# Interface mutations in a minibinder designed against a TetR-family protein

The target was an actinomycete protein annotated as containing a tetracycline repressor (TetR) C-terminal domain.

Target sequence: MSITISTYRTGRSLVSADLFHRLTSRIVTTERFERDLAERILDQALAFLAACGSNAGAPLAPSELVDIGWHTFILATHEYAAFCDRVAGRFLHHVPTDGKNDGESPAAVFARTTTAMRRLGFCLDEALWPRTALGGCTGCHNGCHEDPPPVAA

Starting binder sequence: GAEEDARIRAEYRRERQKIYPRGAAYVDAVNAGALTDEERDREWEAIHEAFRRLREKFRDFLDRTGLN

The two are predicted to dock like this:
């Protein structure tokens, strides 16, 4: 079986290679992650932020590790503001998740979040999201693939 | 003041950095297929709880500085 999607997006492609390298280097030096993990964290944070930019519904939330990438990007204030303008047309404020869940379980919030990211064509890094948010489709491929995509054609 | 905030920030970062090796080990274990679904869910919840407790411990600092 092959993946039917000929194109998918990566979070890292949403910024210049130079900015991506500078932000990952900051995660490595400040938070003491190995570079491979820092790059994965930032990639998922960028994809998550793009999903927030397109989101008109209930709030989305990053996993704890993905949130590290968000906090790191915010510190590059000029580049962060420019990114927010490109993906959302507005500044994306870091909002604490406490008190505003409408009785929704954390698993439901994460599943909504990963669904929004997949709809924009981003692959999920399965180790950076709770298993229950992944719906059986993981990795860099664009979501679960079945015969054929559910196109009502 | 600024000096007090710098001390609290340093303590917060030091404690947060104690959780990161557990997170990194979890990611390695998931990538290696070394965990059953139950083991993975349990470790995920434990890591999440550790971060939640950290945020609670430093709530006043995080609220004041906007770092939460």
């Amino acid at each position: 079986m092959s993946i039917t999607i000929s194109t998918y997006r990566t979070g890292r492609s949403l910024v210049s290679a130079d900015l991506f390298h500078r932000l990952t280097s900051r995660i490595v030096t400040t938070e003491r992650f190995e570079r491979d993990l820092a790059e994965r964290i930032l990639d998922q944070a960028l994809a998550f932020l793009a999903a927030c930019g397109s989101n008109a519904g209930a709030p989305l939330a990053p996993s704890e590790l993905v949130d590290i990438g968000w906090h790191t990007f915010i510190l590059a204030t000029h580049e962060y503001a420019a990114f927010c303008d490109r993906v959302a047309g507005r500044f994306l404020h870091h909002v604490p998740t406490d008190g505003k869940n409408d009785g929704e379980s954390p698993a439901a919030v994460f599943a909504r979040t990963t669904t929004a990211m997949r709809r924009l064509g981003f692959c999920l890094d399965e180790a950076l999201w709770p298993r229950t948010a992944l719906g059986g489709c993981t990795g860099c491929h664009n979501g679960c693939h079945e015969d054929p995509p559910p196109v009502a054609a | 003041g600024a000096e007090e905030d710098a001390r609290i920030r340093a303590e917060y970062r030091r404690e947060r950095q104690k959780i990161y090796p557990r997170g990194a080990a979890y990611v390695d274990a998931v990538n290696a297929g070394a965990l059953t679904d139950e083991e993975r869910d349990r470790e995920w919840e434990a890591i999440h709880e550790a971060f939640r407790r950290l945020r609670e411990k430093f709530r006043d600092f995080l609220d004041r500085t906007g770092l939460n």

The site combined nonpolar target residues (F33, L37, I68, F110, A127, P130) with charged ones (E31, R40, E64, E126, R131), and the 68-residue binder faced it with two helices. All structures and outcomes were computational predictions, not assay results. Each round mutated the best binder so far, termed the parent sequence, which was retained unless stated otherwise.

## Round 1: Q17D+H48K

Q17D+H48K was classed as compromising predicted affinity. In helix 1, Q17 had hydrogen-bonded to the backbone of target T30, whereas aspartate placed a negative charge near target E31. In helix 2, K48 still packed against target E64. Charge repulsion was a plausible cause, although neither mutation was tested alone.

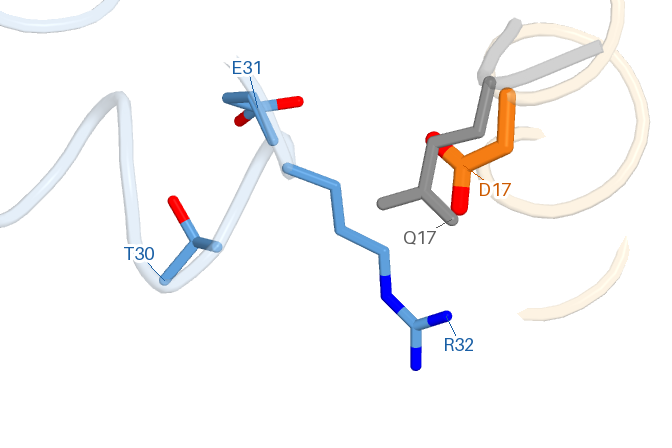
Q17D beside target T30, E31 and R32, with the old side chain gray, the new one orange and target residues blue. Here and below, any dashes link polar atoms that lie close in one sampled model; the discussion ignores those that don't recur across predictions.

## Round 2: G1S+W44F

G1S+W44F was predicted to bind more tightly and became the parent sequence. Neither residue at position 1 made steady target contact. In helix 2, F44 kept the tryptophan's packing against target S63, W129 and P130 but lost L128. The smaller ring may have fitted better, though the serine's contribution was not isolated.

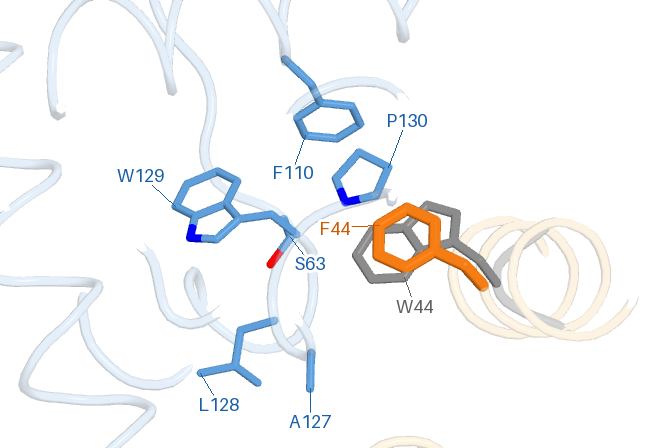
W44F with target S63, F110, L128, W129 and P130.

## Round 3: V27I

V27I greatly weakened predicted binding. Valine in helix 1 had packed against target L37 and A127, and isoleucine additionally reached L65 and L128. Meanwhile, binder Q17 lost its hydrogen bond to target T30. The extra methylene may have crowded a snug site despite adding contacts.

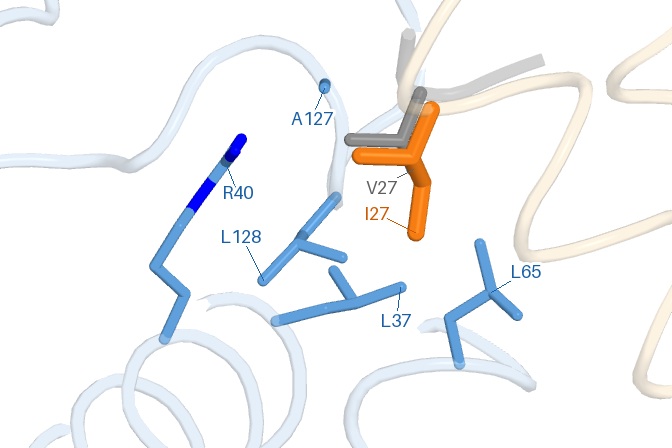
V27I with target L37, L65, A127 and L128.

## Round 4: R40H+R55E

The predicted effect of R40H+R55E on affinity was strongly detrimental. In the parent's helix 2, R40 had hydrogen-bonded to the backbone of target E126 and W129, and R55 had formed a salt bridge with target E64. The variant could not be placed reliably on the target, so repulsion between E55 and target E64 remained only a possibility.

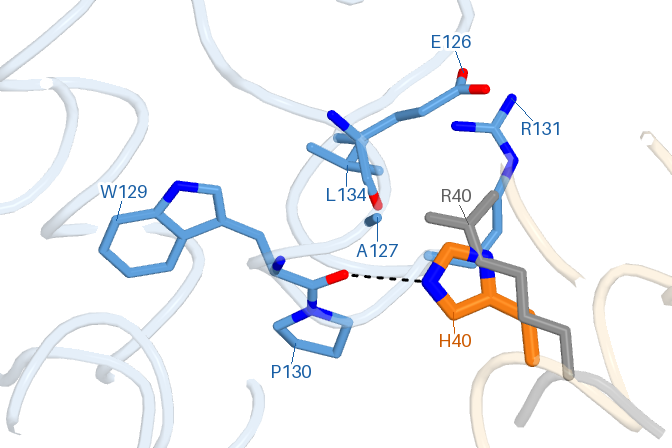
R40H with target E126, W129 and R131.

## Round 5: A24N+D37N

With A24N+D37N, modelled binding appeared greatly diminished. N24 still lay against target F33, putting a polar amide where a methyl group had met the ring. N37, in helix 2, kept its packing against target R131 but lost the salt bridge. The pairing left their separate costs unresolved.

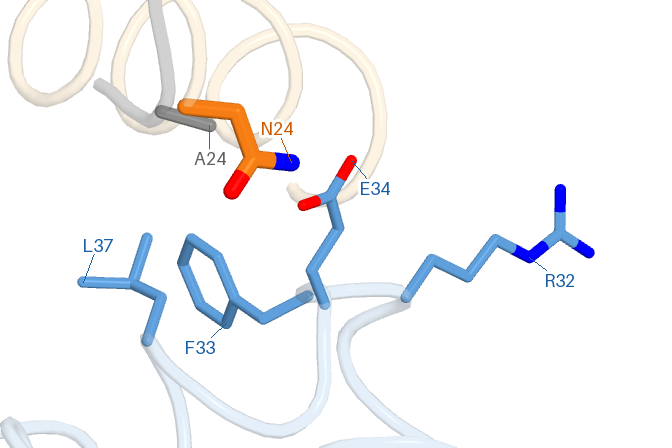
A24N with target F33 and L37.

## Round 6: R16L+N31F

R16L+N31F seemed highly unfavorable to predicted binding. In helix 1, R16 had formed a salt bridge with target E31, and N31 a hydrogen bond with target R40. Neither hydrophobic replacement could supply those interactions, which may explain why no dependable binding geometry emerged.

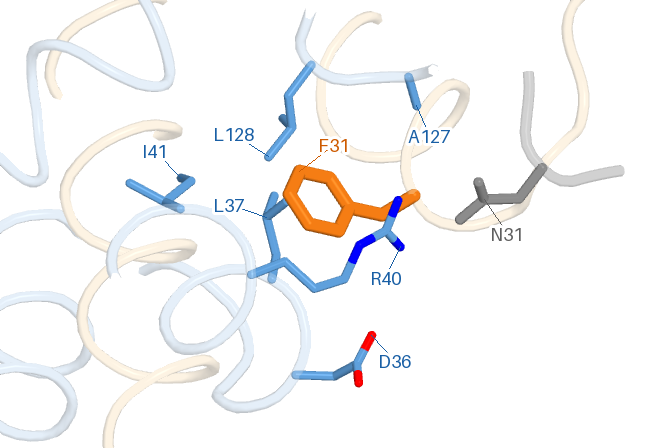
N31F, overlaid on the earlier design's pose, with target L37, R40 and A127.

## Round 7: R40H+F51Y

R40H+F51Y was classed as lowering predicted affinity. H40 preserved the arginine's backbone hydrogen bonds, and Y51, like phenylalanine, packed against target E64. The losses arose in helix 1, where Y20 left target E31 and I68, and A24 left F33, although other contacts formed. The local contacts did not explain the decline.

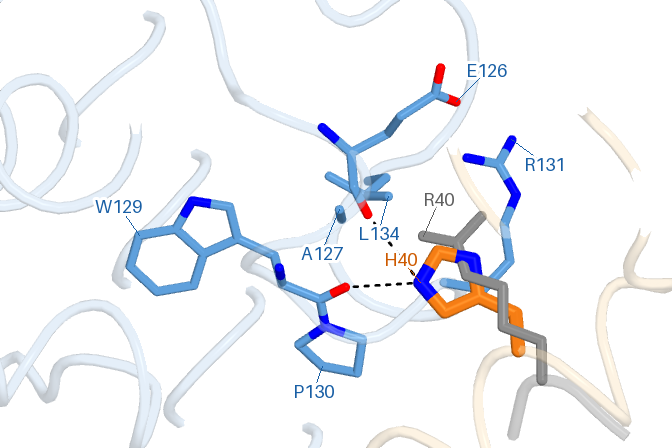
R40H with target E126, W129, P130 and R131.

## Round 8: A24P

A24P was expected to bind far more loosely than the parent sequence. Proline kept the contact with target F33 and added L37, while binder Q17 lost its hydrogen bond to target T30. Lacking a backbone NH, proline may have distorted helix 1. Both replacements tried here were also larger than alanine, suggesting limited room.

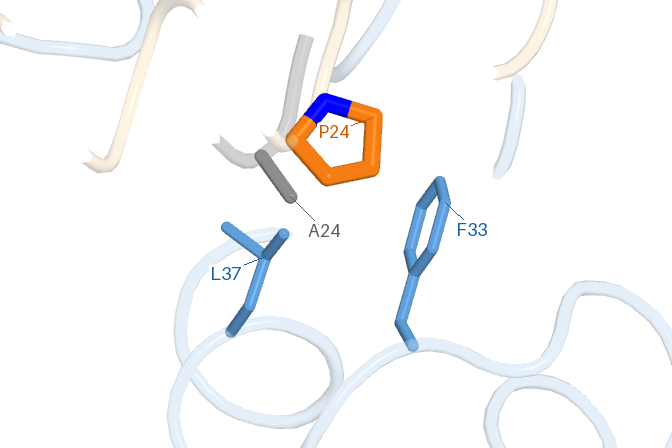
A24P with target F33 and L37.

## Round 9: N31D+H48R

N31D+H48R improved predicted binding and became the parent sequence. D31 turned the hydrogen bond with target R40 into a salt bridge. The long R48 side chain kept target E64 and extended to P106 and F110. Either gain could have been responsible. Binder Q17 again lost its bond to target T30, suggesting that this bond was dispensable.

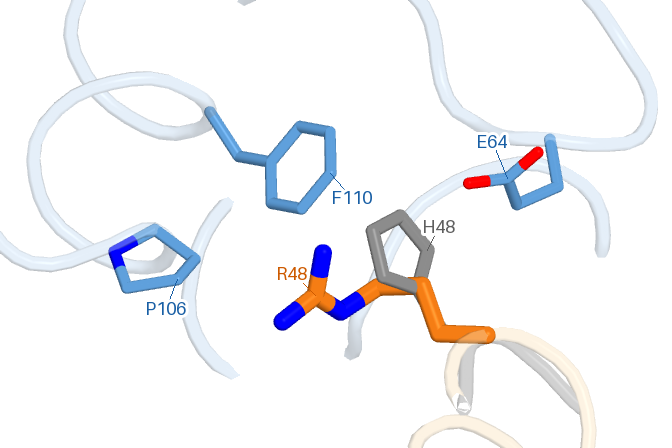
H48R with target E64, P106 and F110.

## Round 10: Q17W+D37A

No effect on affinity was expected from Q17W+D37A. Q17 had only grazed the target, whereas tryptophan hydrogen-bonded to the backbone of target T30 and packed against R32. A37 still touched target R131 but lost the salt bridge. Either both changes mattered little or they offset each other.

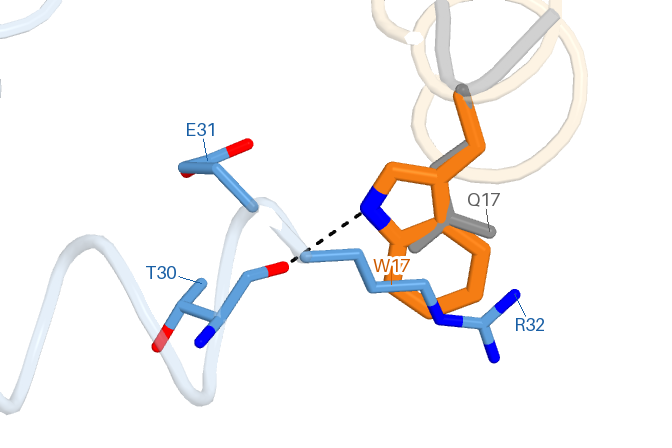
Q17W with target T30, E31 and R32.

## Round 11: D41F+R48K

In the presence of D41F+R48K, predicted binding fell sharply. D41 in helix 2 had formed a salt bridge with target R131, whereas phenylalanine found no stable partner, and binder R40 now lay near the like charge of R131. K48 kept target E64 but lost P106 and F110. Both poorer charge balance and reduced packing may have contributed.

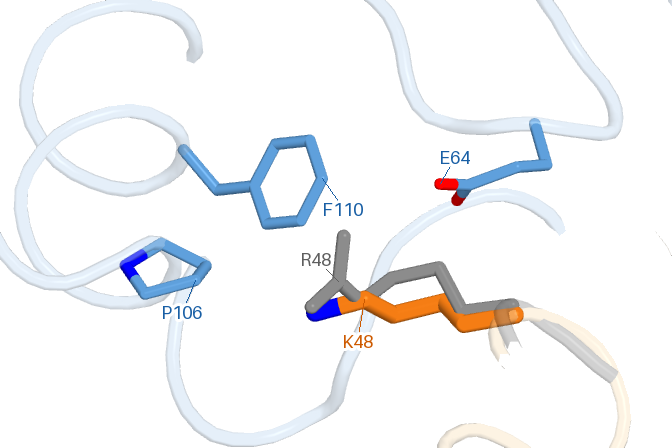
R48K with target E64, P106 and F110.

## Round 12: P21A

P21A appeared favorable to predicted binding and was carried into the parent sequence. Neither residue touched the target consistently. Elsewhere, binder Q17 gained packing against target R32, and F44 lost target W129. The benefit was probably indirect, since alanine restores a backbone NH and may have stabilized helix 1.

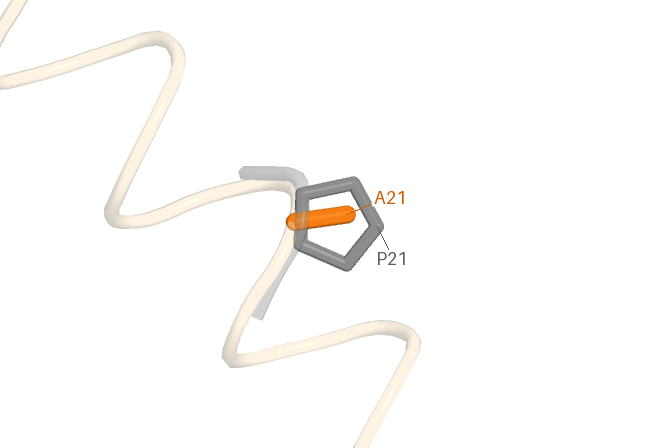
P21A, with no target residue close enough to be drawn.

## Round 13: R40E

R40E left the predicted affinity class unaltered. The binder's arginine had made backbone hydrogen bonds to target E126 and W129 and a salt bridge with E126. Glutamate kept only the packing against target R131. These polar contacts thus seemed nonessential, or the opposite charge near R131 compensated for them.

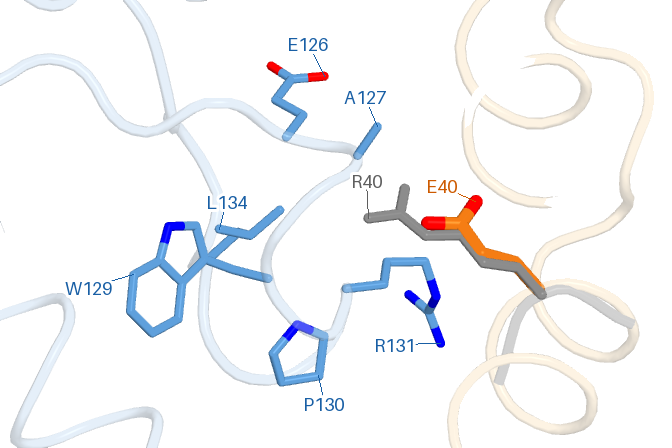
R40E with target E126, W129 and R131.

## Round 14: Y20H+V30I

Y20H+V30I was predicted to bind on par with the parent sequence. H20 preserved the packing against target E31, F33 and I68 and added a hydrogen bond to the E31 backbone. I30, like valine, rested against target A127. Both helix 1 replacements apparently filled their predecessors' roles.

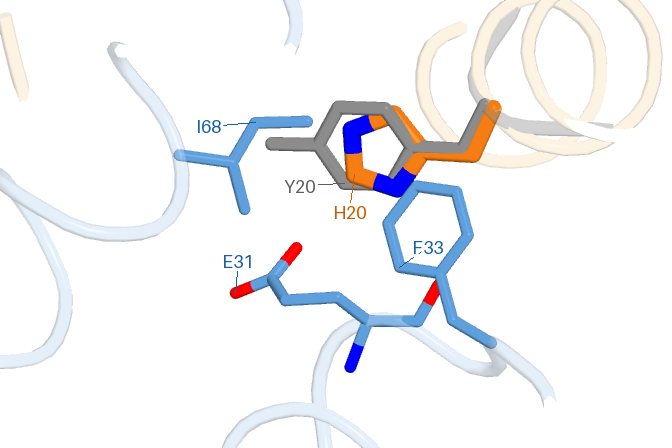
Y20H with target E31, F33 and I68.

## Round 15: D41E

D41E had no appreciable effect on predicted binding. The longer side chain packed against target R131 instead of forming the salt bridge. Retaining a negative charge nearby may have been sufficient.

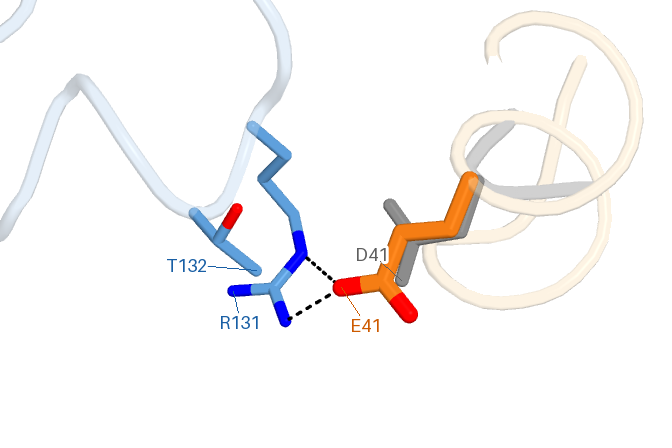
D41E with target R131 and T132.

## Round 16: V27N+F51Y

The computed effect of V27N+F51Y on affinity was severely detrimental. N27 abandoned target L37 and A127 and hydrogen-bonded to the backbone of W129 and R131, while Y51 stayed against target E64. The binder shifted, and its Y20 lost target E31 and F33. Loss of a hydrophobic anchor was plausible, but F51Y had also accompanied the decline in round 7.

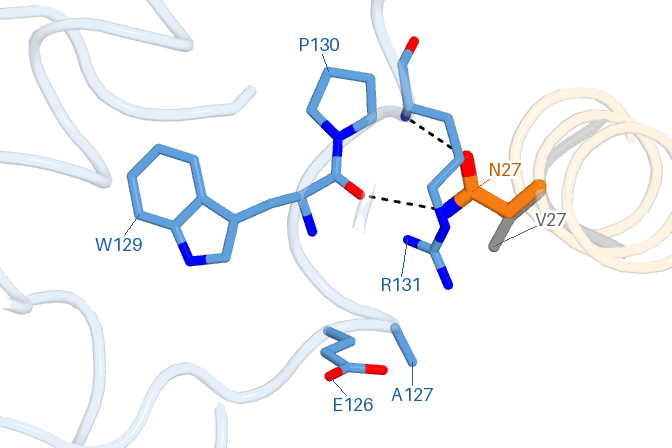
V27N, with the old binder overlaid on the new pose, beside target A127, W129 and R131.

## Round 17: R55S

With R55S, modelled binding appeared unaffected. Serine lost the salt bridge to target E64 and made no lasting contact. Binder R48 formed a salt bridge with E64 instead, which may have compensated.

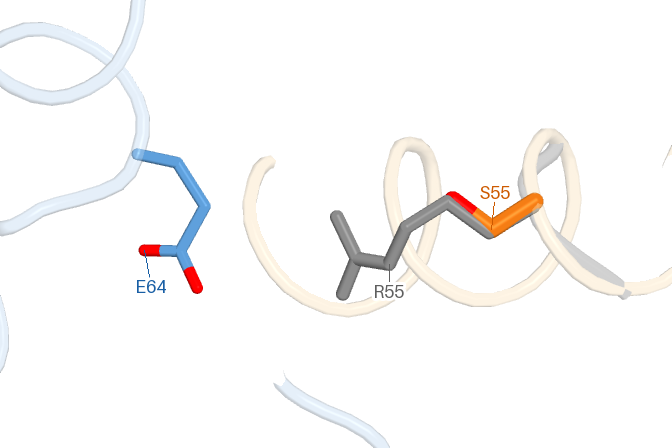
R55S with target E64.

## Round 18: V30A+R48V

V30A+R48V seemed markedly unfavorable to predicted binding. A30 scarcely reached target A127, and V48 kept target E64 but lost P106 and F110. Binder F44 also lost target S63 and F110 while regaining W129. Shortening both side chains probably left the interface underpacked.

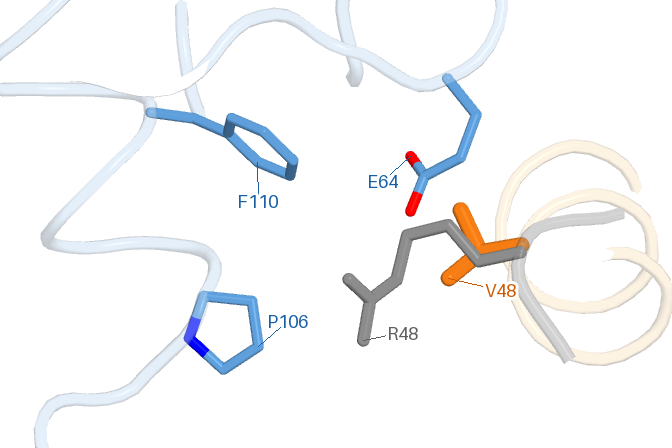
R48V with target E64, P106 and F110.

## Final design and target preferences

The best design carried G1S+P21A+N31D+W44F+H48R. It was predicted to bind far better than the starting binder, with a confidently modelled interface.

Final binder sequence: SAEEDARIRAEYRRERQKIYARGAAYVDAVDAGALTDEERDREFEAIREAFRRLREKFRDFLDRTGLN

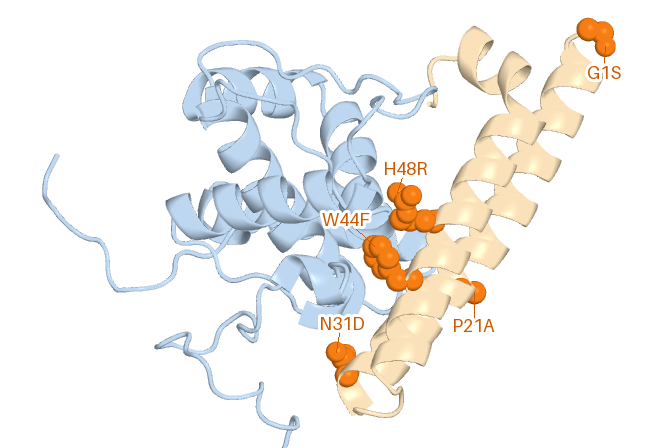
The final complex, with the target pale blue, the binder pale orange and side chains differing from the start as orange spheres.

In helix 1, the predictions favored closely fitted nonpolar residues: A24 against target F33, V27 between target L37 and A127, and valine or isoleucine at position 30. Position 20 accepted tyrosine or histidine, and alanine was preferred to proline at 21. In helix 2, they favored F44 against target S63, F110 and P130, and R48 spanning target E64, P106 and F110, although each arrived with a second mutation.

The favored design also matched charges, pairing binder R16 with target E31, D31 with target R40, and D37 and D41 with target R131. Binder positions 40 and 55 tolerated glutamate and serine, respectively, and position 41 accepted either acid.

The predictions argued most directly against proline within helix 1 and extra bulk at position 27. Paired mutations further cautioned against asparagine at 24 or 27, an acid at 17, hydrophobic residues at 16, 31 or 41, shorter side chains at 30 or 48, tyrosine at 51, and histidine at 40.